# Nanobody contacts on the sheet of a Ruoffia DUF503 protein

The site on this DUF503 domain-containing protein from Ruoffia poses a problem of mixed chemistry. Its exposed strands set glutamates and threonines beside nonpolar side chains, with hydrophobic loop residues nearby. A binder has to cover this surface while compensating for the water it strips from the polar groups.

The binder is a 122-residue nanobody, numbered sequentially along its chain rather than by an antibody scheme. All structures, and all judgments of whether a change helps, harms or preserves binding, are computed rather than measured.

Target sequence: MHVHVLTITFIINDAYSLKDKRRIVKSIIQKSQGRFKVSAAEVAFHDILNQSELAFGIVTSDAKLGKKRLEDIFAFIESTYPIMVTEYNIAGM

Starting nanobody: QVQLQESGGGLVQPGGSLRLSCSASGSSISRFNLGWYRQALGKQRELVANIDTRGRAYYIDSVKGRFTISRDNAKNMVYLQMNSLKPEDTAVYFCNAGRYRRGEIGKREAYWGQGTQVTVSS

In the starting model, the binder's CDR3 lays Y100, I105 and R108 against the target. Binder N33 in CDR1 hydrogen-bonds to target E87, and binder Y58 in CDR2 rests on target M84 and T86. The framework meets the target's loop around I48 and L49. Each step modifies the current lead, initially this design, and is compared with it.

## CDR3 and the target's glutamates

Step 1 makes the change R108I, and predicted affinity falls sharply relative to the current lead. The binder's arginine lies against target F45 and forms salt bridges with target E53 and E87. Isoleucine is nonpolar and cannot pair with either carboxylate, which may be why the variant has no reliable placement on the target.

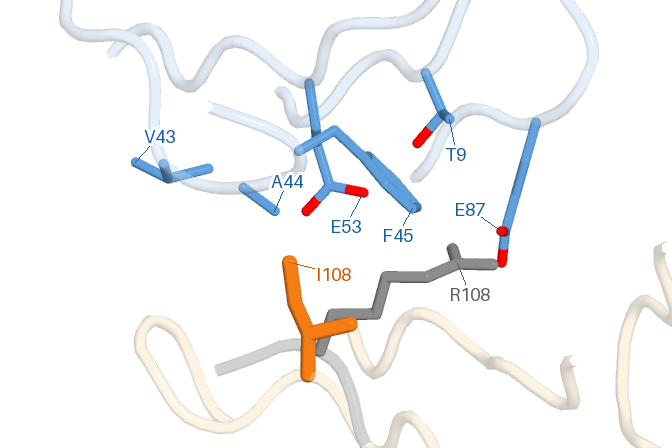
R108I overlaid on the earlier pose, with the old side chain gray, the new one orange, and target T9, V43, A44, F45, E53 and E87 blue. Here and below, any dashes link polar atoms that lie close in one sampled model; the description keeps to bonds found in a majority of the models.

In step 2, R108G greatly weakens predicted binding. Glycine gives up both the charge and the aliphatic stem that meets target F45, and it can also loosen the loop. The modelled complex is too uncertain to assign new contacts.

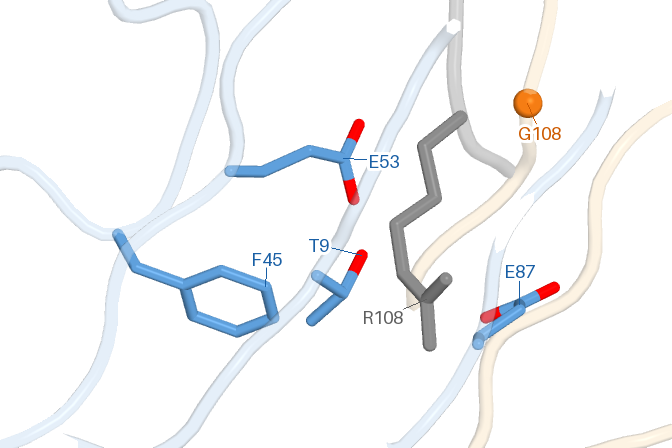
R108G overlaid on the earlier pose, beside target T9, F45, E53 and E87.

For step 3, R108Y, the model reports severely impaired binding. An aromatic ring could in principle pair with target F45, but no dependable pose emerges. Loss of the salt bridges is again a plausible cause, and the starting design remains the current lead.

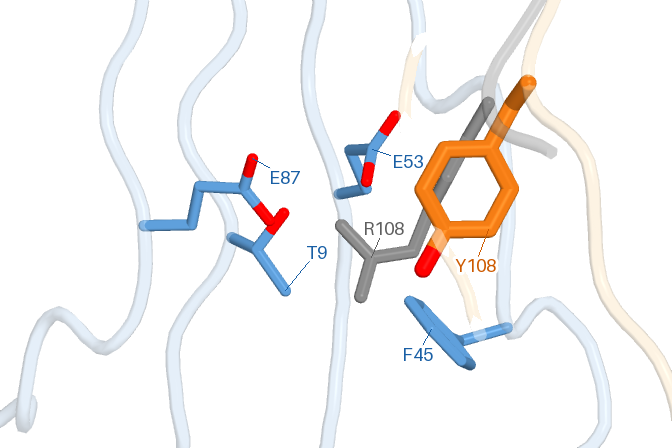
R108Y with target T9, F45, E53 and E87.

Step 4 introduces G103Q in CDR3, and in silico its affinity declines relative to the current lead. The glycine skims target N89, A91 and G92, whereas glutamine finds no lasting partner. The loop may rely on a backbone shape that glycine adopts more easily.

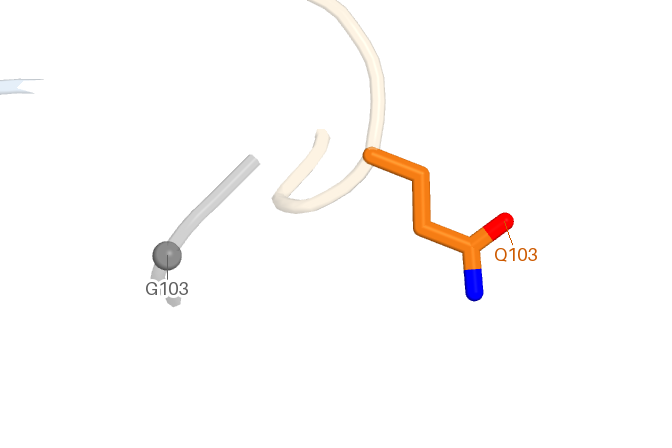
G103Q with the old binder overlaid on the new pose and no target residue near enough to draw.

## CDR2 and CDR3 across the strands

With D52N in step 5, predicted affinity increases over the current lead. The CDR2 aspartate only grazes target T86, while asparagine lightly touches both T86 and E87. Binder L47 also gains packing against target Q51. Replacing a carboxylate with a neutral amide of similar size probably eases repulsion from target E87.

D52N is carried forward. In this new lead, binder R108 retains its salt bridge to target E53 but not the one to E87.

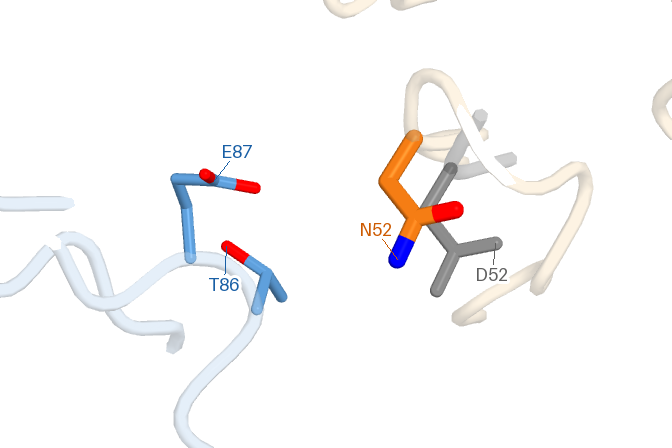
D52N with target T86 and E87.

R108P, in step 6, weakens modelled binding. Arginine's bridge to target E53 and its packing on F45 give way to glancing contacts with target V43, A44 and E53. Proline lacks the reach and charge of arginine, and it may also constrain CDR3 unfavorably.

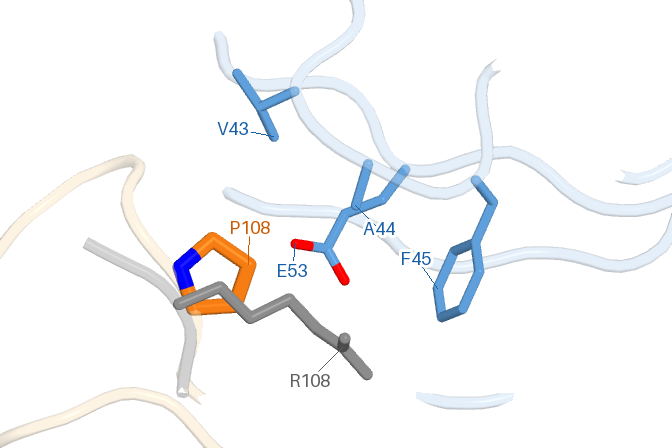
R108P with target V43, A44, F45 and E53.

Step 7 applies R108Y to the lead that now carries N52, and the model returns impaired binding. This time the tyrosine settles against target A44, F45 and E53. Because the ring packs and the variant still falls behind, surface contact alone seems unable to replace the ion pair.

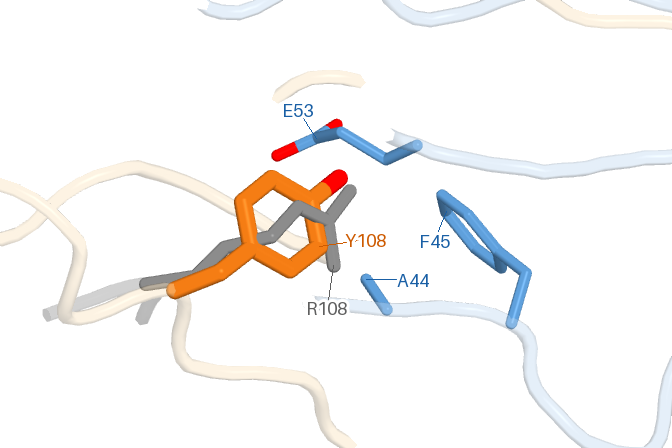
R108Y with target A44, F45 and E53.

In step 8, the computed affinity of the Y58W variant is on par with the current lead. The CDR2 tyrosine covers target M84 and T86, while tryptophan keeps only the contact with T86. The larger ring brings no evident benefit and is not adopted.

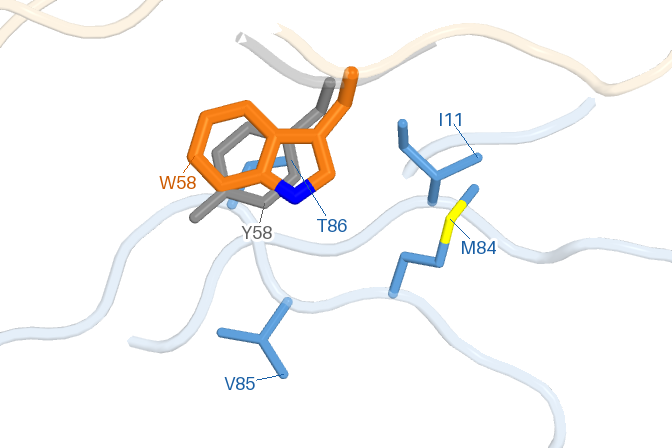
Y58W with target I11, M84, V85 and T86.

Following R108H in step 9, predicted affinity decreases. Histidine just brushes target A44 and E53, without arginine's salt bridge or its packing on target F45. Being shorter and mostly uncharged at neutral pH, it is probably a poor partner for the glutamate.

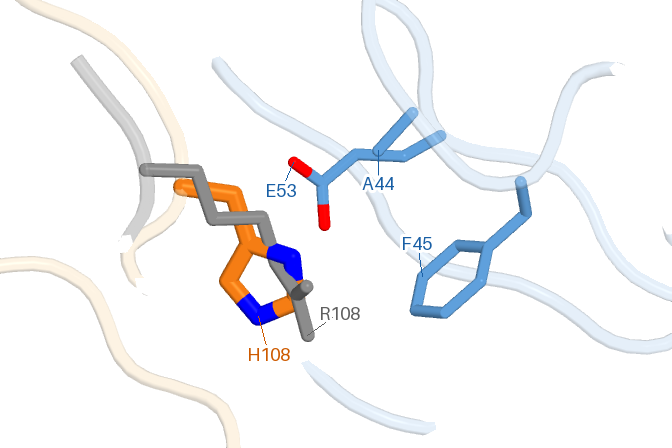
R108H with target A44, F45 and E53.

Step 10 combines N33D, Y58I, Y100W and R108K, which together greatly weaken predicted binding. In the current lead, binder N33 grazes target E87, binder Y58 covers target M84 and T86, and binder Y100 and R108 both engage target E53. The variant cannot be placed with any certainty. An aspartate near target E87 could be repelled, and lysine may not reproduce arginine's geometry, but no single change can be blamed.

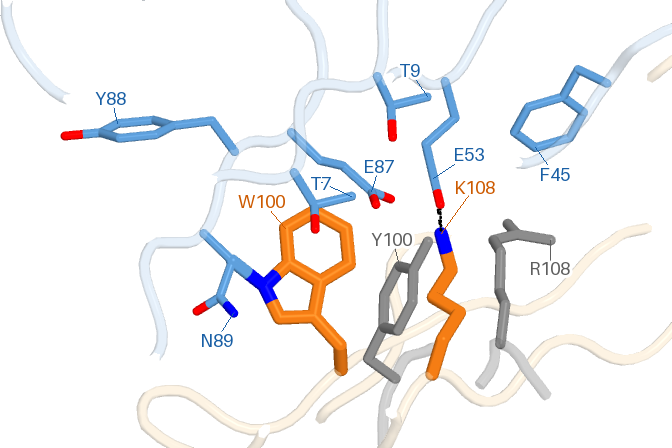
Y100W and R108K with target T7, T9, F45, E53, E87, Y88 and N89.

For Y100T in step 11, the model gives essentially unaltered binding. The CDR3 tyrosine lies on target T7 and E53 and hydrogen-bonds to E53, while threonine makes only marginal contact with that glutamate. The contacts do not explain why this loss costs so little, though the result suggests that the ring is dispensable. The current lead keeps Y100.

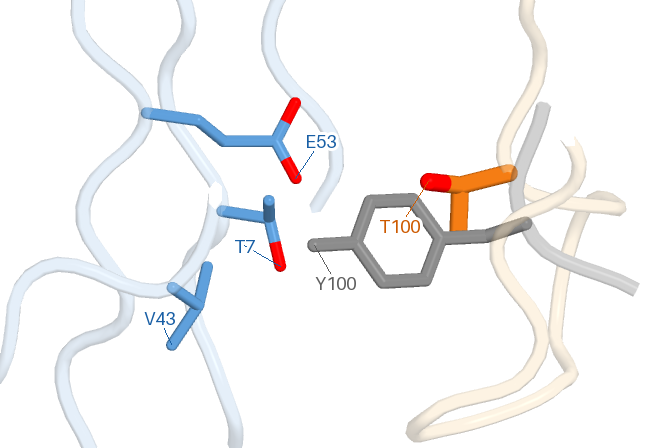
Y100T with target T7, V43 and E53.

Step 12 makes Y58H, and in silico affinity improves over the current lead. Histidine sits on target M84 and T86 just as tyrosine does, so its own contacts do not account for the gain. Nearby, binder N52 acquires a hydrogen bond to target E87, perhaps because the smaller ring lets CDR2 settle differently. Y58H joins D52N in the current lead.

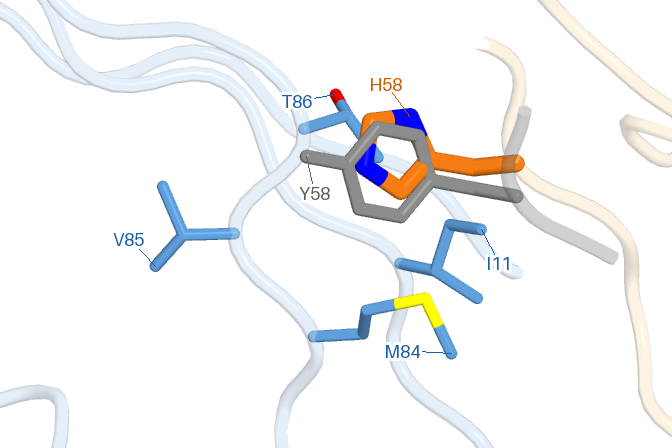
Y58H with target I11, M84, V85 and T86.

## The wider CDR surface

After step 13, which brings N33H, N50H, N96F and I105D, predicted affinity drops steeply. Binder H33 hydrogen-bonds to target E87, and binder H50 keeps the asparagine's contact with target T86. In CDR3, F96 turns a faint contact with target F45 into packing. However, binder I105 lies against target V5, A91 and M93, whereas aspartate only skims A91 and G92.

Elsewhere, binder N52 loses its hydrogen bond, binder W112 leaves target I48, and binder R108 shifts its packing from target A44 to E53. Putting a charge beside a nonpolar patch is a likely cost, although this step does not isolate it.

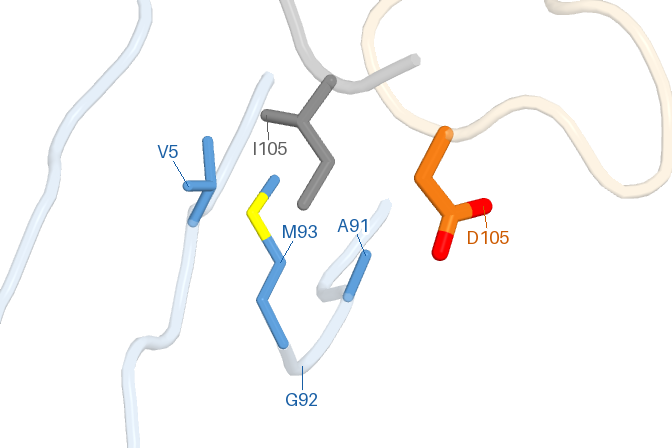
I105D with target V5, A91, G92 and M93.

In step 14, F32Y, N52D, A57T and R108G jointly weaken modelled binding by a wide margin. Binder F32 and A57 have no stable target contacts in the current lead, and the variant yields no trustworthy pose. The other two changes restore an acid near target E87 and remove the bridge to target E53. Both are plausible contributors, given steps 5 and 2.

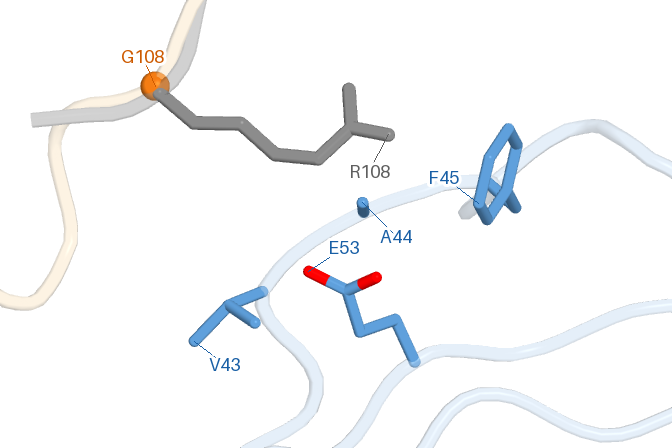
R108G overlaid on the earlier pose, beside target V43, A44, F45 and E53.

Step 15 is G98K, for which the model predicts heavily impaired binding. This CDR3 glycine has no persistent contact, and lysine adds one with target F45. Yet binder N52 loses its hydrogen bond to target E87, and binder W112 loses contact with target I48. The added bulk may displace its neighbors, outweighing any benefit of positive charge near an acidic surface.

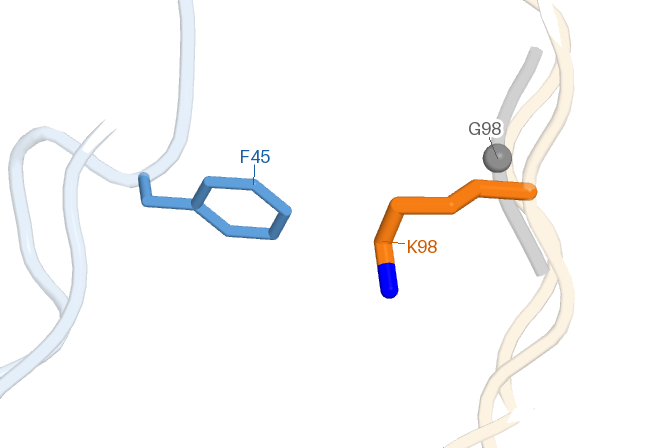
G98K with target F45.

Step 16 combines N50S, N52Y, H58T and R108E, and computed affinity falls far below that of the current lead. Binder S50 loses contact with target T86, and binder T58 only grazes the surface that histidine covers. Binder Y52 trades the hydrogen bond to target E87 for packing and hydrogen bonds at T86, and binder N33 and R56 gain hydrogen bonds too. Meanwhile, binder E108 places a negative charge close to target E53. That repulsion and the thinner packing may outweigh the new bonds, but their shares cannot be separated.

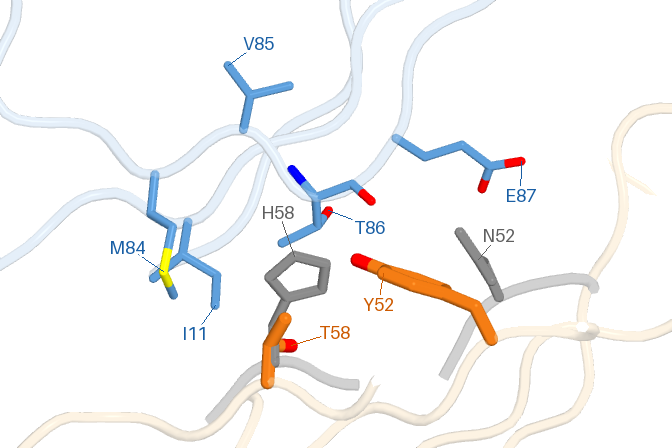
H58T and N52Y with target I11, M84, V85, T86 and E87.

With N50V, Y100M, E104R and I105L in step 17, predicted affinity increases over the current lead. Binder V50 keeps the contact with target T86, now with a nonpolar side chain. Binder M100 gives up tyrosine's hydrogen bond but extends its packing from target T7 and E53 to E87 and Y88. Binder L105 touches target V5 and M93 more lightly than isoleucine does. Binder position 104 has no steady contact before or after, though reversing its charge may suit the acidic site.

Target E87 loses its hydrogen bond to binder N52 but regains one to binder N33, along with the salt bridge to binder R108. Binder L47 and W112 lose packing on target Q51 and I48, respectively. The gain belongs to the four changes as a group, and all are carried forward.

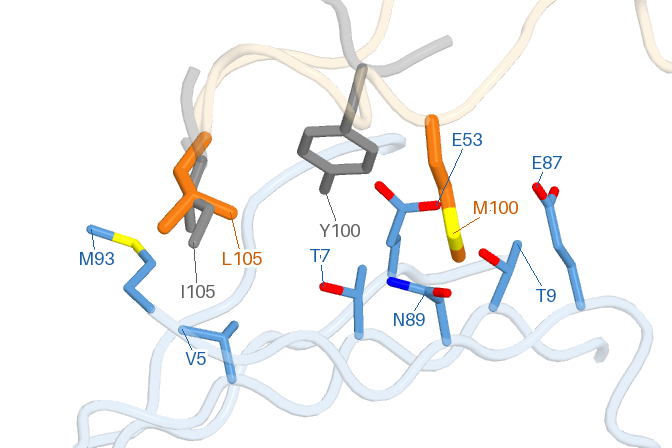
Y100M and I105L with target V5, T7, T9, E53, E87, N89 and M93.

## The whole interface

The best design is the product of step 17, carrying N50V, D52N, Y58H, Y100M, E104R and I105L. Its predicted binding is far better than that of the starting nanobody, and its interface is modelled with confidence.

Final nanobody: QVQLQESGGGLVQPGGSLRLSCSASGSSISRFNLGWYRQALGKQRELVAVINTRGRAHYIDSVKGRFTISRDNAKNMVYLQMNSLKPEDTAVYFCNAGRMRRGRLGKREAYWGQGTQVTVSS

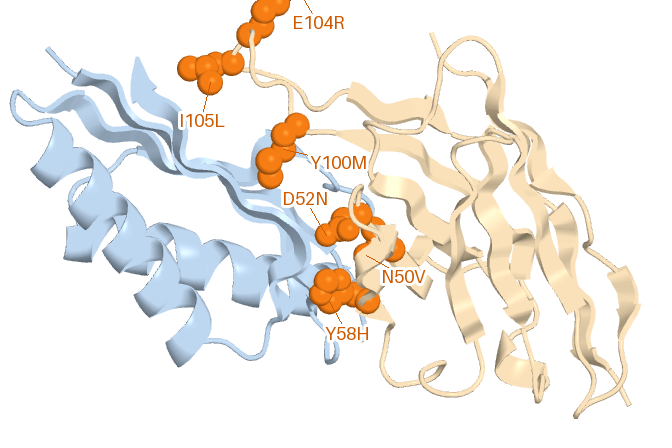
The final complex, with the target pale blue, the binder pale orange, and side chains that differ from the start as orange spheres.

Above all, the predictions favor arginine at binder position 108. In the final model it bridges target E53 and E87, hydrogen-bonds to T9 and lies against F45. In CDR2 they favor neutral asparagine at 52 near target E87, and histidine at 58 over target M84 and T86. Binder position 100 is more tolerant. Methionine there, valine at 50, arginine at 104 and leucine at 105 are supported only in combination.

The binder's framework supplies contacts that no step tests directly. Y37 meets target I48 and Q51, Q44 meets target L18, R45 pairs its backbone with target L49, and L47 meets target I11 and N50.

The predictions argue against acidic side chains facing the target's glutamates and, less directly, against an acid beside target V5 and M93. They also favor keeping binder glycines 98 and 103, although only one replacement is tried at each. Extra packing is not expected to help when it comes at the cost of the salt bridge to target E53.